Mutating a nanobody against an archaeal cupin domain protein

The target was a cupin type-2 domain-containing protein from unclassified Candidatus Bathyarchaeota.

Target sequence: MEIIEYLDQPKFEFVSDVLGRVLINGKNMTFFIVEIPFGKNVPLHSHPHEQMGICLAGEAEFSNGIEKKIVRKGMVYRFEPNEKHEVRTINTDSSIFLDVFSPPRSEYIAMQKRFESVNH

Starting nanobody, numbered sequentially along the chain: QVQLVESGGGLVQVGGSLRLSCVVSGSDFEGYLVGWYRQAPGKRREMVADINPFGGTFYAGSVKGRFTISRDNAKKTSYLQMNNVKPEDTGVYYCRLGLGKSYWGQGTQVTVSS

The predicted pose of the binder on its target:
Amino acid sequence: MEIIEYLDQPKFEFVSDVLGRVLINGKNMTFFIVEIPFGKNVPLHSHPHEQMGICLAGEAEFSNGIEKKIVRKGMVYRFEPNEKHEVRTINTDSSIFLDVFSPPRSEYIAMQKRFESVNH
Amino acid sequence: QVQLVESGGGLVQVGGSLRLSCVVSGSDFEGYLVGWYRQAPGKRREMVADINPFGGTFYAGSVKGRFTISRDNAKKTSYLQMNNVKPEDTGVYYCRLGLGKSYWGQGTQVTVSS
Repeated sequence: MEIIEYLDQPKFEFVSDVLGRVLINGKNMTFFIVEIPFGKNVPLHSHPHEQMGICLAGEAEFSNGIEKKIVRKGMVYRFEPNEKHEVRTINTDSSIFLDVFSPPRSEYIAMQKRFESVNH
Repeated sequence: QVQLVESGGGLVQVGGSLRLSCVVSGSDFEGYLVGWYRQAPGKRREMVADINPFGGTFYAGSVKGRFTISRDNAKKTSYLQMNNVKPEDTGVYYCRLGLGKSYWGQGTQVTVSS
């Protein structure tokens, strides 16, 4: 059983000015949280991992390069493996997303182990 | 203290290639995002490319497919490979090291000529 406080997890810049935290790396999935300030975005990108998530706070425009949709607190979403996606905070202070990747993101596993060895 | 030194700038012809380097000292480089920015005369400094601690990369639309950012954590160095350069790529290129706080280099001039 692994239980953590997400605010205690180390921050890093995922994209310039966009802060991320690796939360839990399991056998089959990775939990990740990201905060996107007003006027900032995670640019259009893709990865081989299936991604699901939920908006925990704020409001953002989601795009897959073909269509755009507004996602706000309480809305959930899914990106197929290799589906392009971009997220831009609109209207307010920031937006916060809990993202889940499957399979686990190996680079996030390596980074979490590095922080554990330095901090423990 | 953290220091960033860019190098590899110079004159390059349209359609040519150039490789920029950013060597970092005085920090735990591995945990930081490295960014490349550029500034043309009379314009704001703009993001060109980011590479995060995980090796994930992000590019401005104007350079995507032409520029490649990379990092070598053992050498505490980031590279920006500029291919198929255009006149609008002219400017001073700055390296940024980021973890909430920004550290900047002094910049290296890139001039694209016809």

All structures and binding outcomes described here were computed predictions, not measurements.

Round 1. G31N added a side chain to the nanobody's CDR1, where Gly31 only grazed the target's Phe12, Met111 and Arg114. Predicted binding was essentially unchanged, and the starting design remained the reference. Asn31 hydrogen-bonded to Arg114, but binder Glu30 lost its salt bridge to that arginine, so the changes may have cancelled.

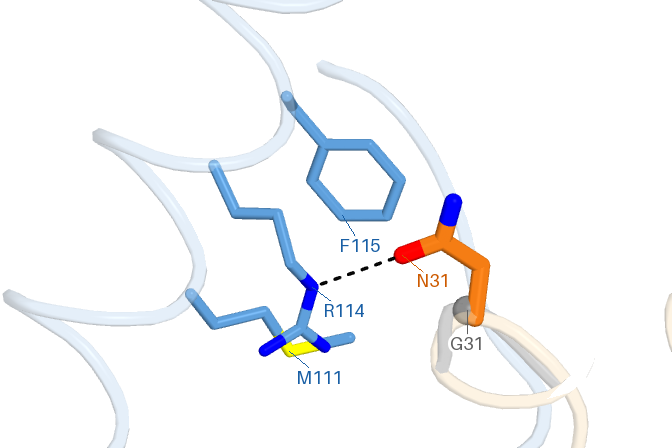
G31N near target Met111, Arg114 and Phe115, with the old side chain gray, the new one orange and target residues blue. Dashes in these pictures mark polar contacts in a single prediction; the discussion ignores those that don't recur across predictions.

Round 2. F58H replaced a CDR2 ring that lay against target Phe14, Val15, Val42, Pro43 and His45. It was predicted to weaken binding and was dropped. His58 kept only Pro43, while binder Glu30 lost its salt bridge and Tyr37 and Arg96 their hydrogen bonds to target Ser16. In this background, the more polar ring probably seated the nanobody less well.

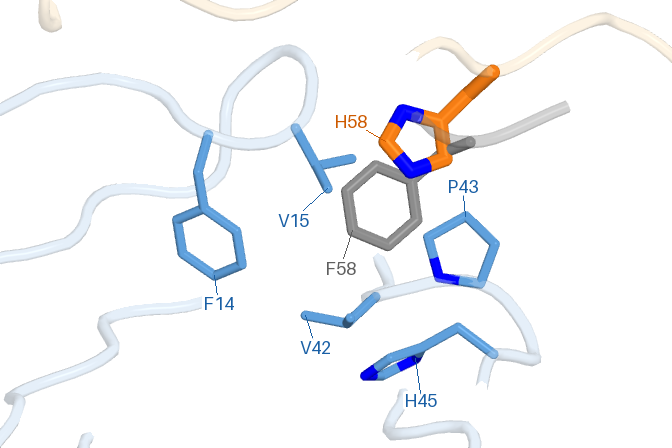
F58H with target Phe14, Val15, Val42, Pro43 and His45.

Round 3. E30W and N52W changed Glu30, the partner of target Arg114, and CDR2's Asn52, which touched target Phe14 and hydrogen-bonded to its backbone. Predicted binding weakened sharply, and both were discarded. No reliable pose emerged. Tryptophan may have been too bulky beside the Phe14 strand, but either mutation could have been responsible.

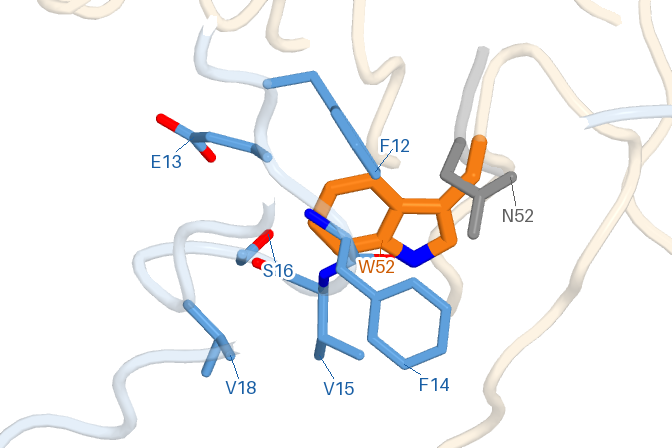
N52W overlaid on the reference pose, beside target Phe12 through Ser16 and Val18.

Round 4. F54S removed the CDR2 ring that rested on target Phe12, Glu107, Tyr108 and Met111. The mutation was predicted to weaken binding greatly and was not kept. The nanobody could not be placed with confidence, plausibly because a small polar serine left this largely hydrophobic patch uncovered.

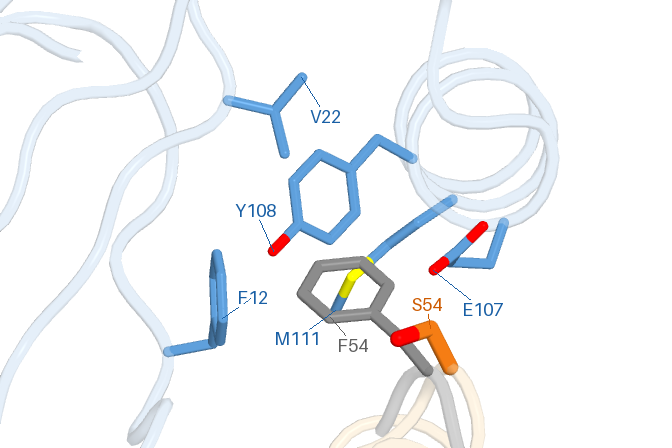
F54S overlaid on the reference pose, with target Phe12, Glu107, Tyr108 and Met111.

Round 5. G98L altered CDR3, where Gly98 just brushed target Glu13. Much weaker predicted binding ruled it out. With no dependable pose the cause was uncertain, but leucine may have crowded Glu13 or disturbed a loop shape that needed glycine.

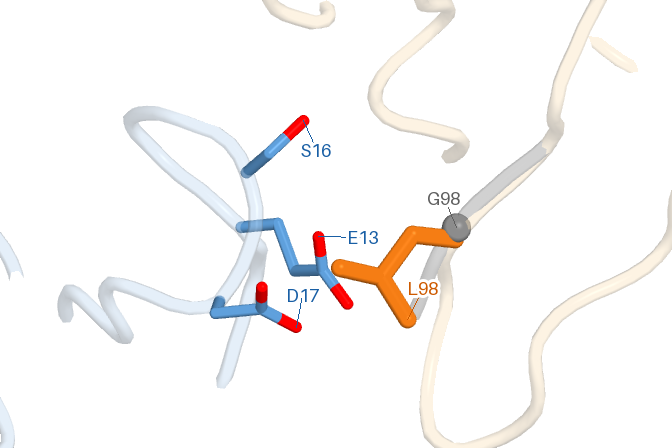
G98L overlaid on the reference pose, near target Glu13, Ser16 and Asp17.

Round 6. L33H changed the CDR1 leucine lying across target Glu13, Val15 and Ser16, and N52V removed the amide bonded to the Phe14 backbone. The pair was predicted to weaken binding, so the reference stood. The nanobody shifted: His33 hydrogen-bonded to the Glu13 backbone, Val52 hardly reached the target, and binder Pro53 left target Phe12. Valine cannot replace asparagine's side-chain hydrogen bond, which may have contributed.

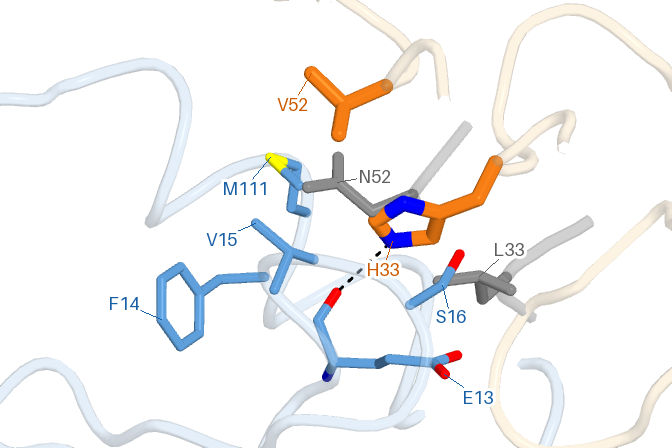
L33H and N52V with target Glu13 through Ser16 and Met111.

Round 7. E30Q neutralized the glutamate paired with target Arg114, while L99R replaced a CDR3 leucine resting on target Phe12. Together they were predicted to strengthen binding, and this design became the reference. Gln30 packed against Arg114 and hydrogen-bonded to it. Arg99 bonded to the Lys11 backbone, used its own backbone to bond to Glu13, and lay against Phe115. Arginine's long stem and polar tip seemed suited to reaching both helix and backbone, though neither mutation was tested alone.

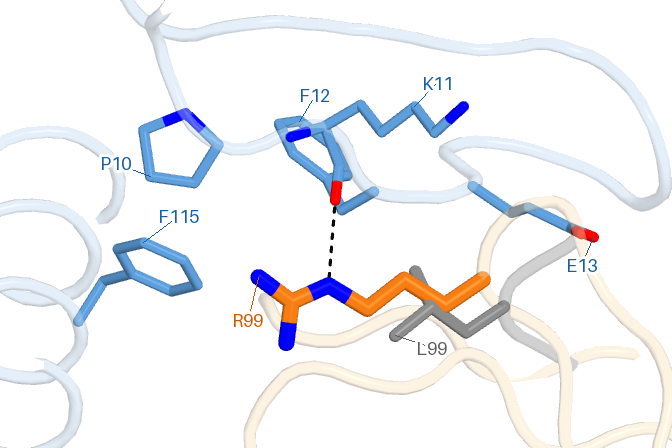
L99R with target Pro10 through Glu13 and Phe115.

Round 8. F58I replaced the ring now touching target Phe14, Val15 and Pro43. R96K shortened the CDR3 arginine that formed salt bridges with target Glu13 and Asp17 and a hydrogen bond with Ser16. A large predicted weakening of binding followed, and neither was retained. Ile58 lost Phe14, Lys96 lost Glu13, and binder Asp50 no longer bonded to Ser16. The polar network around Ser16 had apparently loosened.

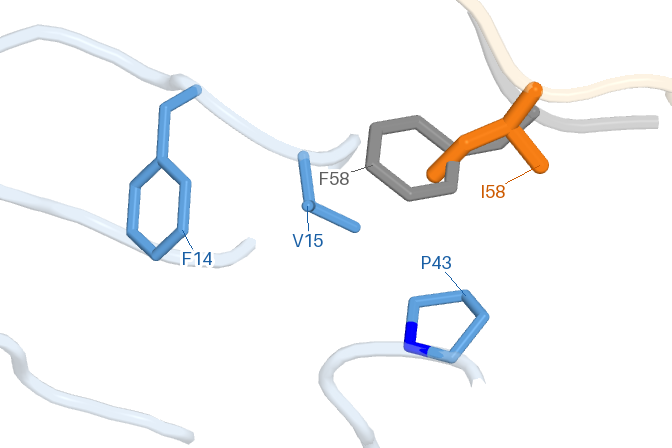
F58I with target Phe14, Val15 and Pro43.

Round 9. N52P, on its own, replaced the asparagine bonded to the target's Phe14 backbone. It was predicted to weaken binding and was set aside. Pro52 still touched Phe14 but could donate no hydrogen bond, and binder Arg99 lost its bond to Lys11. Packing alone seemed a poor substitute at this exposed strand edge.

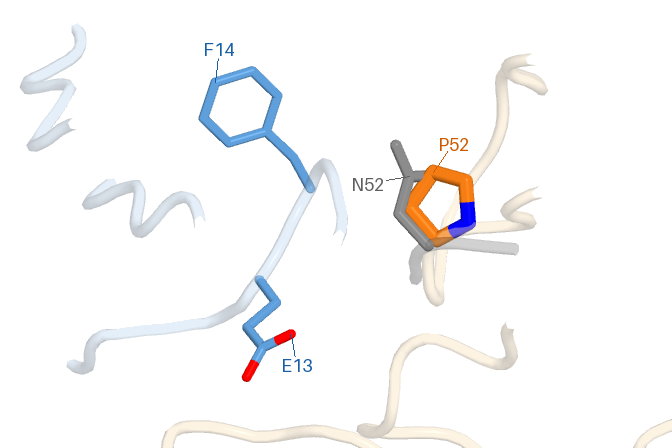
N52P beside target Glu13 and Phe14.

Round 10. D28N changed a CDR1 aspartate that now barely reached target Val118, and R96K again changed the partner of Glu13, Ser16 and Asp17. Binding was predicted to weaken, leaving the reference in place. Asn28 packed on Val118. Lys96 bridged both acids but missed Ser16, and binder Gln30 lost its bond to Arg114. In neither round had lysine held all of arginine's partners, perhaps because its tip is narrower, although it was never tested alone.

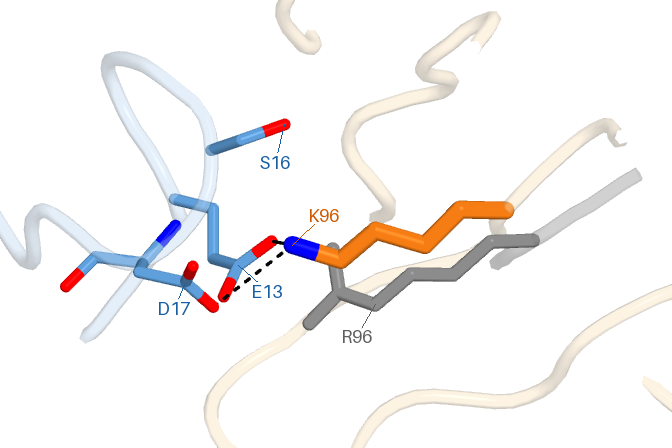
R96K with target Glu13, Ser16 and Asp17.

Round 11. G31I returned to the CDR1 glycine, which skimmed target Phe12 and Met111. This mutation was predicted to strengthen binding and joined the reference. Ile31 packed on Met111 and Phe115, and the backbones of binder Gln30 and Pro53 bonded to Arg114, although some other contacts, including Arg99's with Phe115, lapsed. Isoleucine probably filled a hydrophobic gap against the helix that polar asparagine had not exploited.

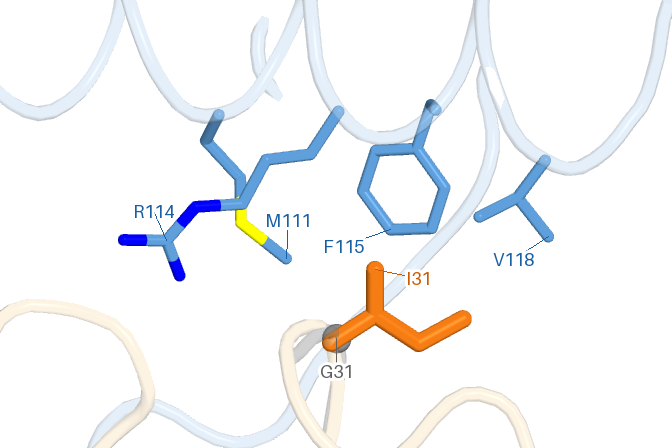
G31I with target Met111, Arg114, Phe115 and Val118.

Round 12. G98A and G100L replaced two CDR3 glycines, the first grazing target Glu13 and the second bonded to it through the backbone. Predicted binding became far weaker, and both glycines were restored. Ala98 touched Glu13 and Leu100 touched Lys11, but the backbone bonds to Glu13 from positions 99 and 100 were gone. The added side chains likely kept the loop from fitting closely against the strand.

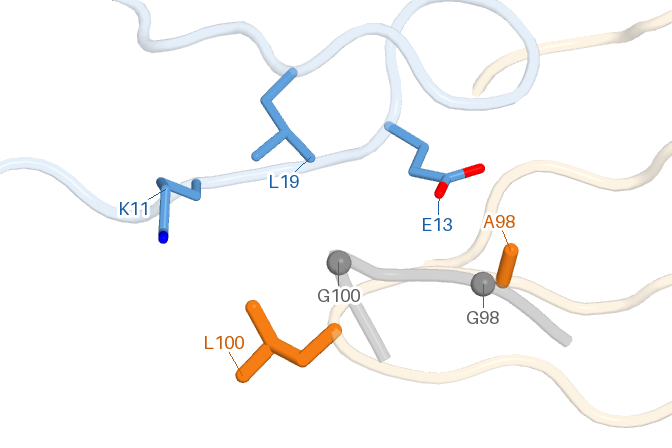
G100L and G98A with target Lys11, Glu13 and Leu19.

Round 13. Q30E restored the acid where Gln30 lay against target Arg114. P53F enlarged the CDR2 proline that packed on target Phe12 and Met111, and both old residues had backbone bonds to Arg114. The combination was predicted to weaken binding substantially and was rejected. Glu30 regained its salt bridge and Phe53 kept the proline's packing partners, but those backbone bonds disappeared. Losing proline's compact, rigid shape may have displaced the loop.

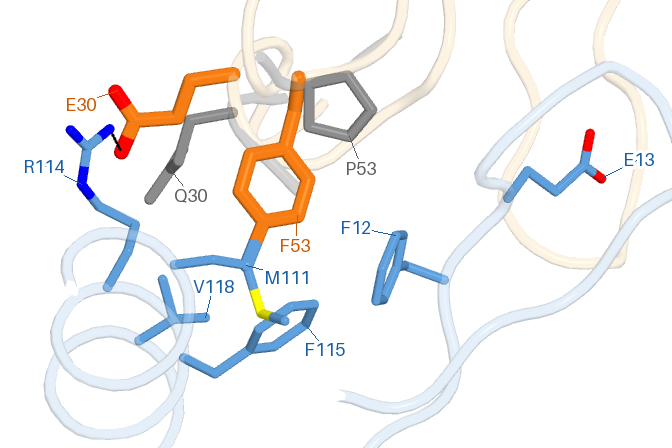
P53F and Q30E with target Phe12, Met111, Arg114 and Phe115.

Round 14. L33F enlarged the leucine over target Glu13, Val15 and Ser16, and F54H put a polar ring where Phe54 met Phe12, Glu107, Tyr108 and Met111. Binding was predicted to weaken markedly, so neither went forward. No trustworthy pose was found. Crowding at 33 and polarity at 54 were both plausible causes.

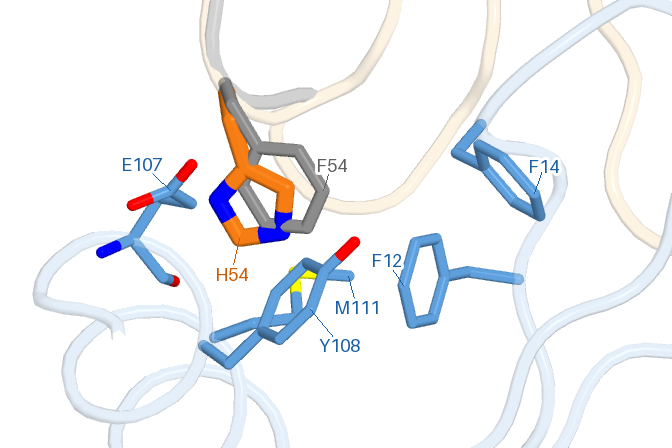
F54H overlaid on the reference pose, with target Phe12, Glu107, Tyr108 and Met111.

Round 15. P53F and F54E changed the adjacent CDR2 residues that together covered target Phe12, Glu107, Tyr108 and Met111. These were predicted to weaken binding severely, and the reference held. Phe53 took over the old Phe54 contacts but lacked the backbone bond to Arg114. Glu54 formed a salt bridge with target Arg105 yet sat close to Glu107, where repulsion may have added to the cost of replacing proline.

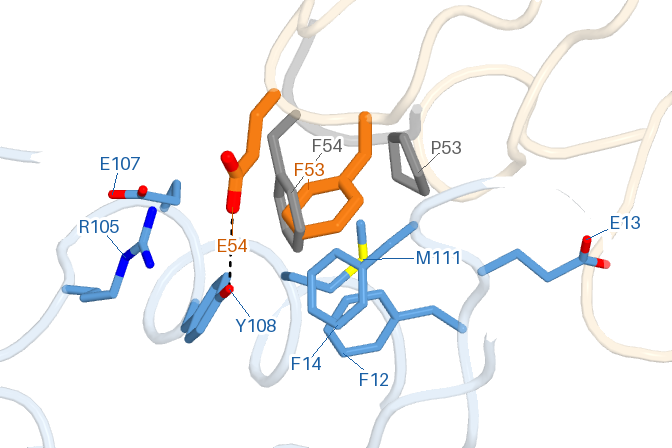
F54E and P53F with target Phe12, Arg105, Glu107, Tyr108 and Met111.

Round 16. F54V shrank the side chain on target Phe12, Glu107, Tyr108 and Met111, while F58H replaced a ring now touching only Val15 and Pro43. The pair was predicted to strengthen binding and became the reference. Val54 kept Glu107 and Met111, and His58 kept Val15. Binder Gln30 reached Val118, Asp50 regained the Ser16 backbone and Arg99 returned to Phe115, though Arg96 lost Ser16. Valine, unlike serine, stayed hydrophobic and may have let the nanobody settle differently. F58H alone had been unfavorable earlier, and the contacts did not reveal whether it now helped or was merely tolerated.

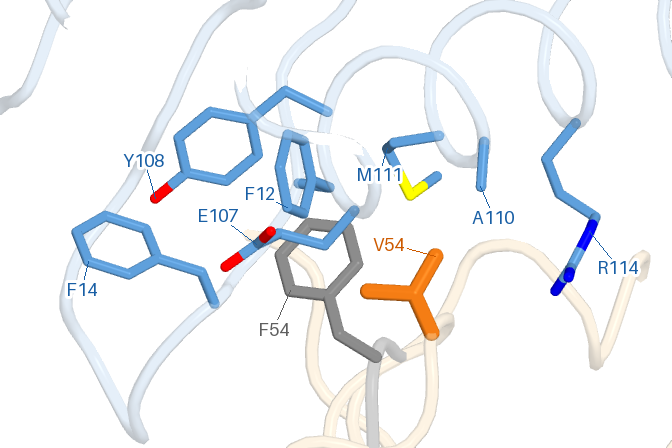
F54V with target Phe12, Glu107, Tyr108 and Met111.

The best design carried E30Q, G31I, F54V, F58H and L99R. It had a confidently modelled interface and was predicted to bind much more strongly than the start.

Final sequence: QVQLVESGGGLVQVGGSLRLSCVVSGSDFQIYLVGWYRQAPGKRREMVADINPVGGTHYAGSVKGRFTISRDNAKKTSYLQMNNVKPEDTGVYYCRLGRGKSYWGQGTQVTVSS

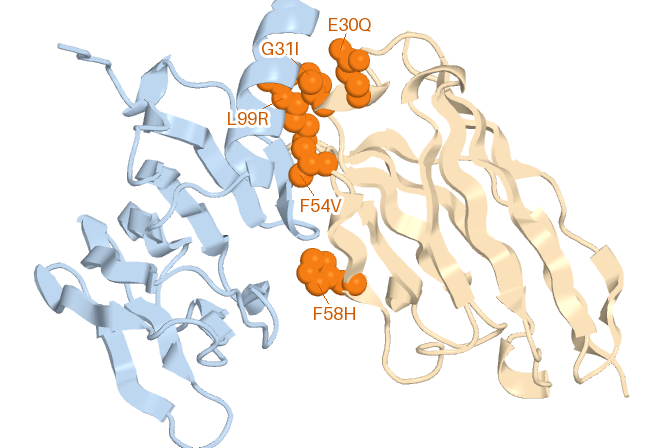
The final complex, with the target pale blue, the binder pale orange and side chains differing from the start as orange spheres.

Along the target's Lys11 to Asp17 stretch, the predictions favored precise polar contacts: binder Asn52 to the Phe14 backbone, Asp50 to Ser16, and Arg96 to Glu13 and Asp17. Leu33 lay across the strand, and a CDR3 with glycines flanking Arg99 bonded to Glu13. Against the target helix around Met111 and Phe115, they favored compact nonpolar residues, namely Ile31, Pro53 and Val54, with neutral Gln30 beside Arg114. The preference at 58 appeared to depend on context.

The predictions disfavored losing the hydrogen bond at 52, serine at 54 and leucine at 98. Designs with rings at 33 or 53, histidine or glutamate at 54, lysine at 96 or leucine at 100 also fared poorly, though always alongside another mutation. A new salt bridge was no guarantee of stronger predicted binding.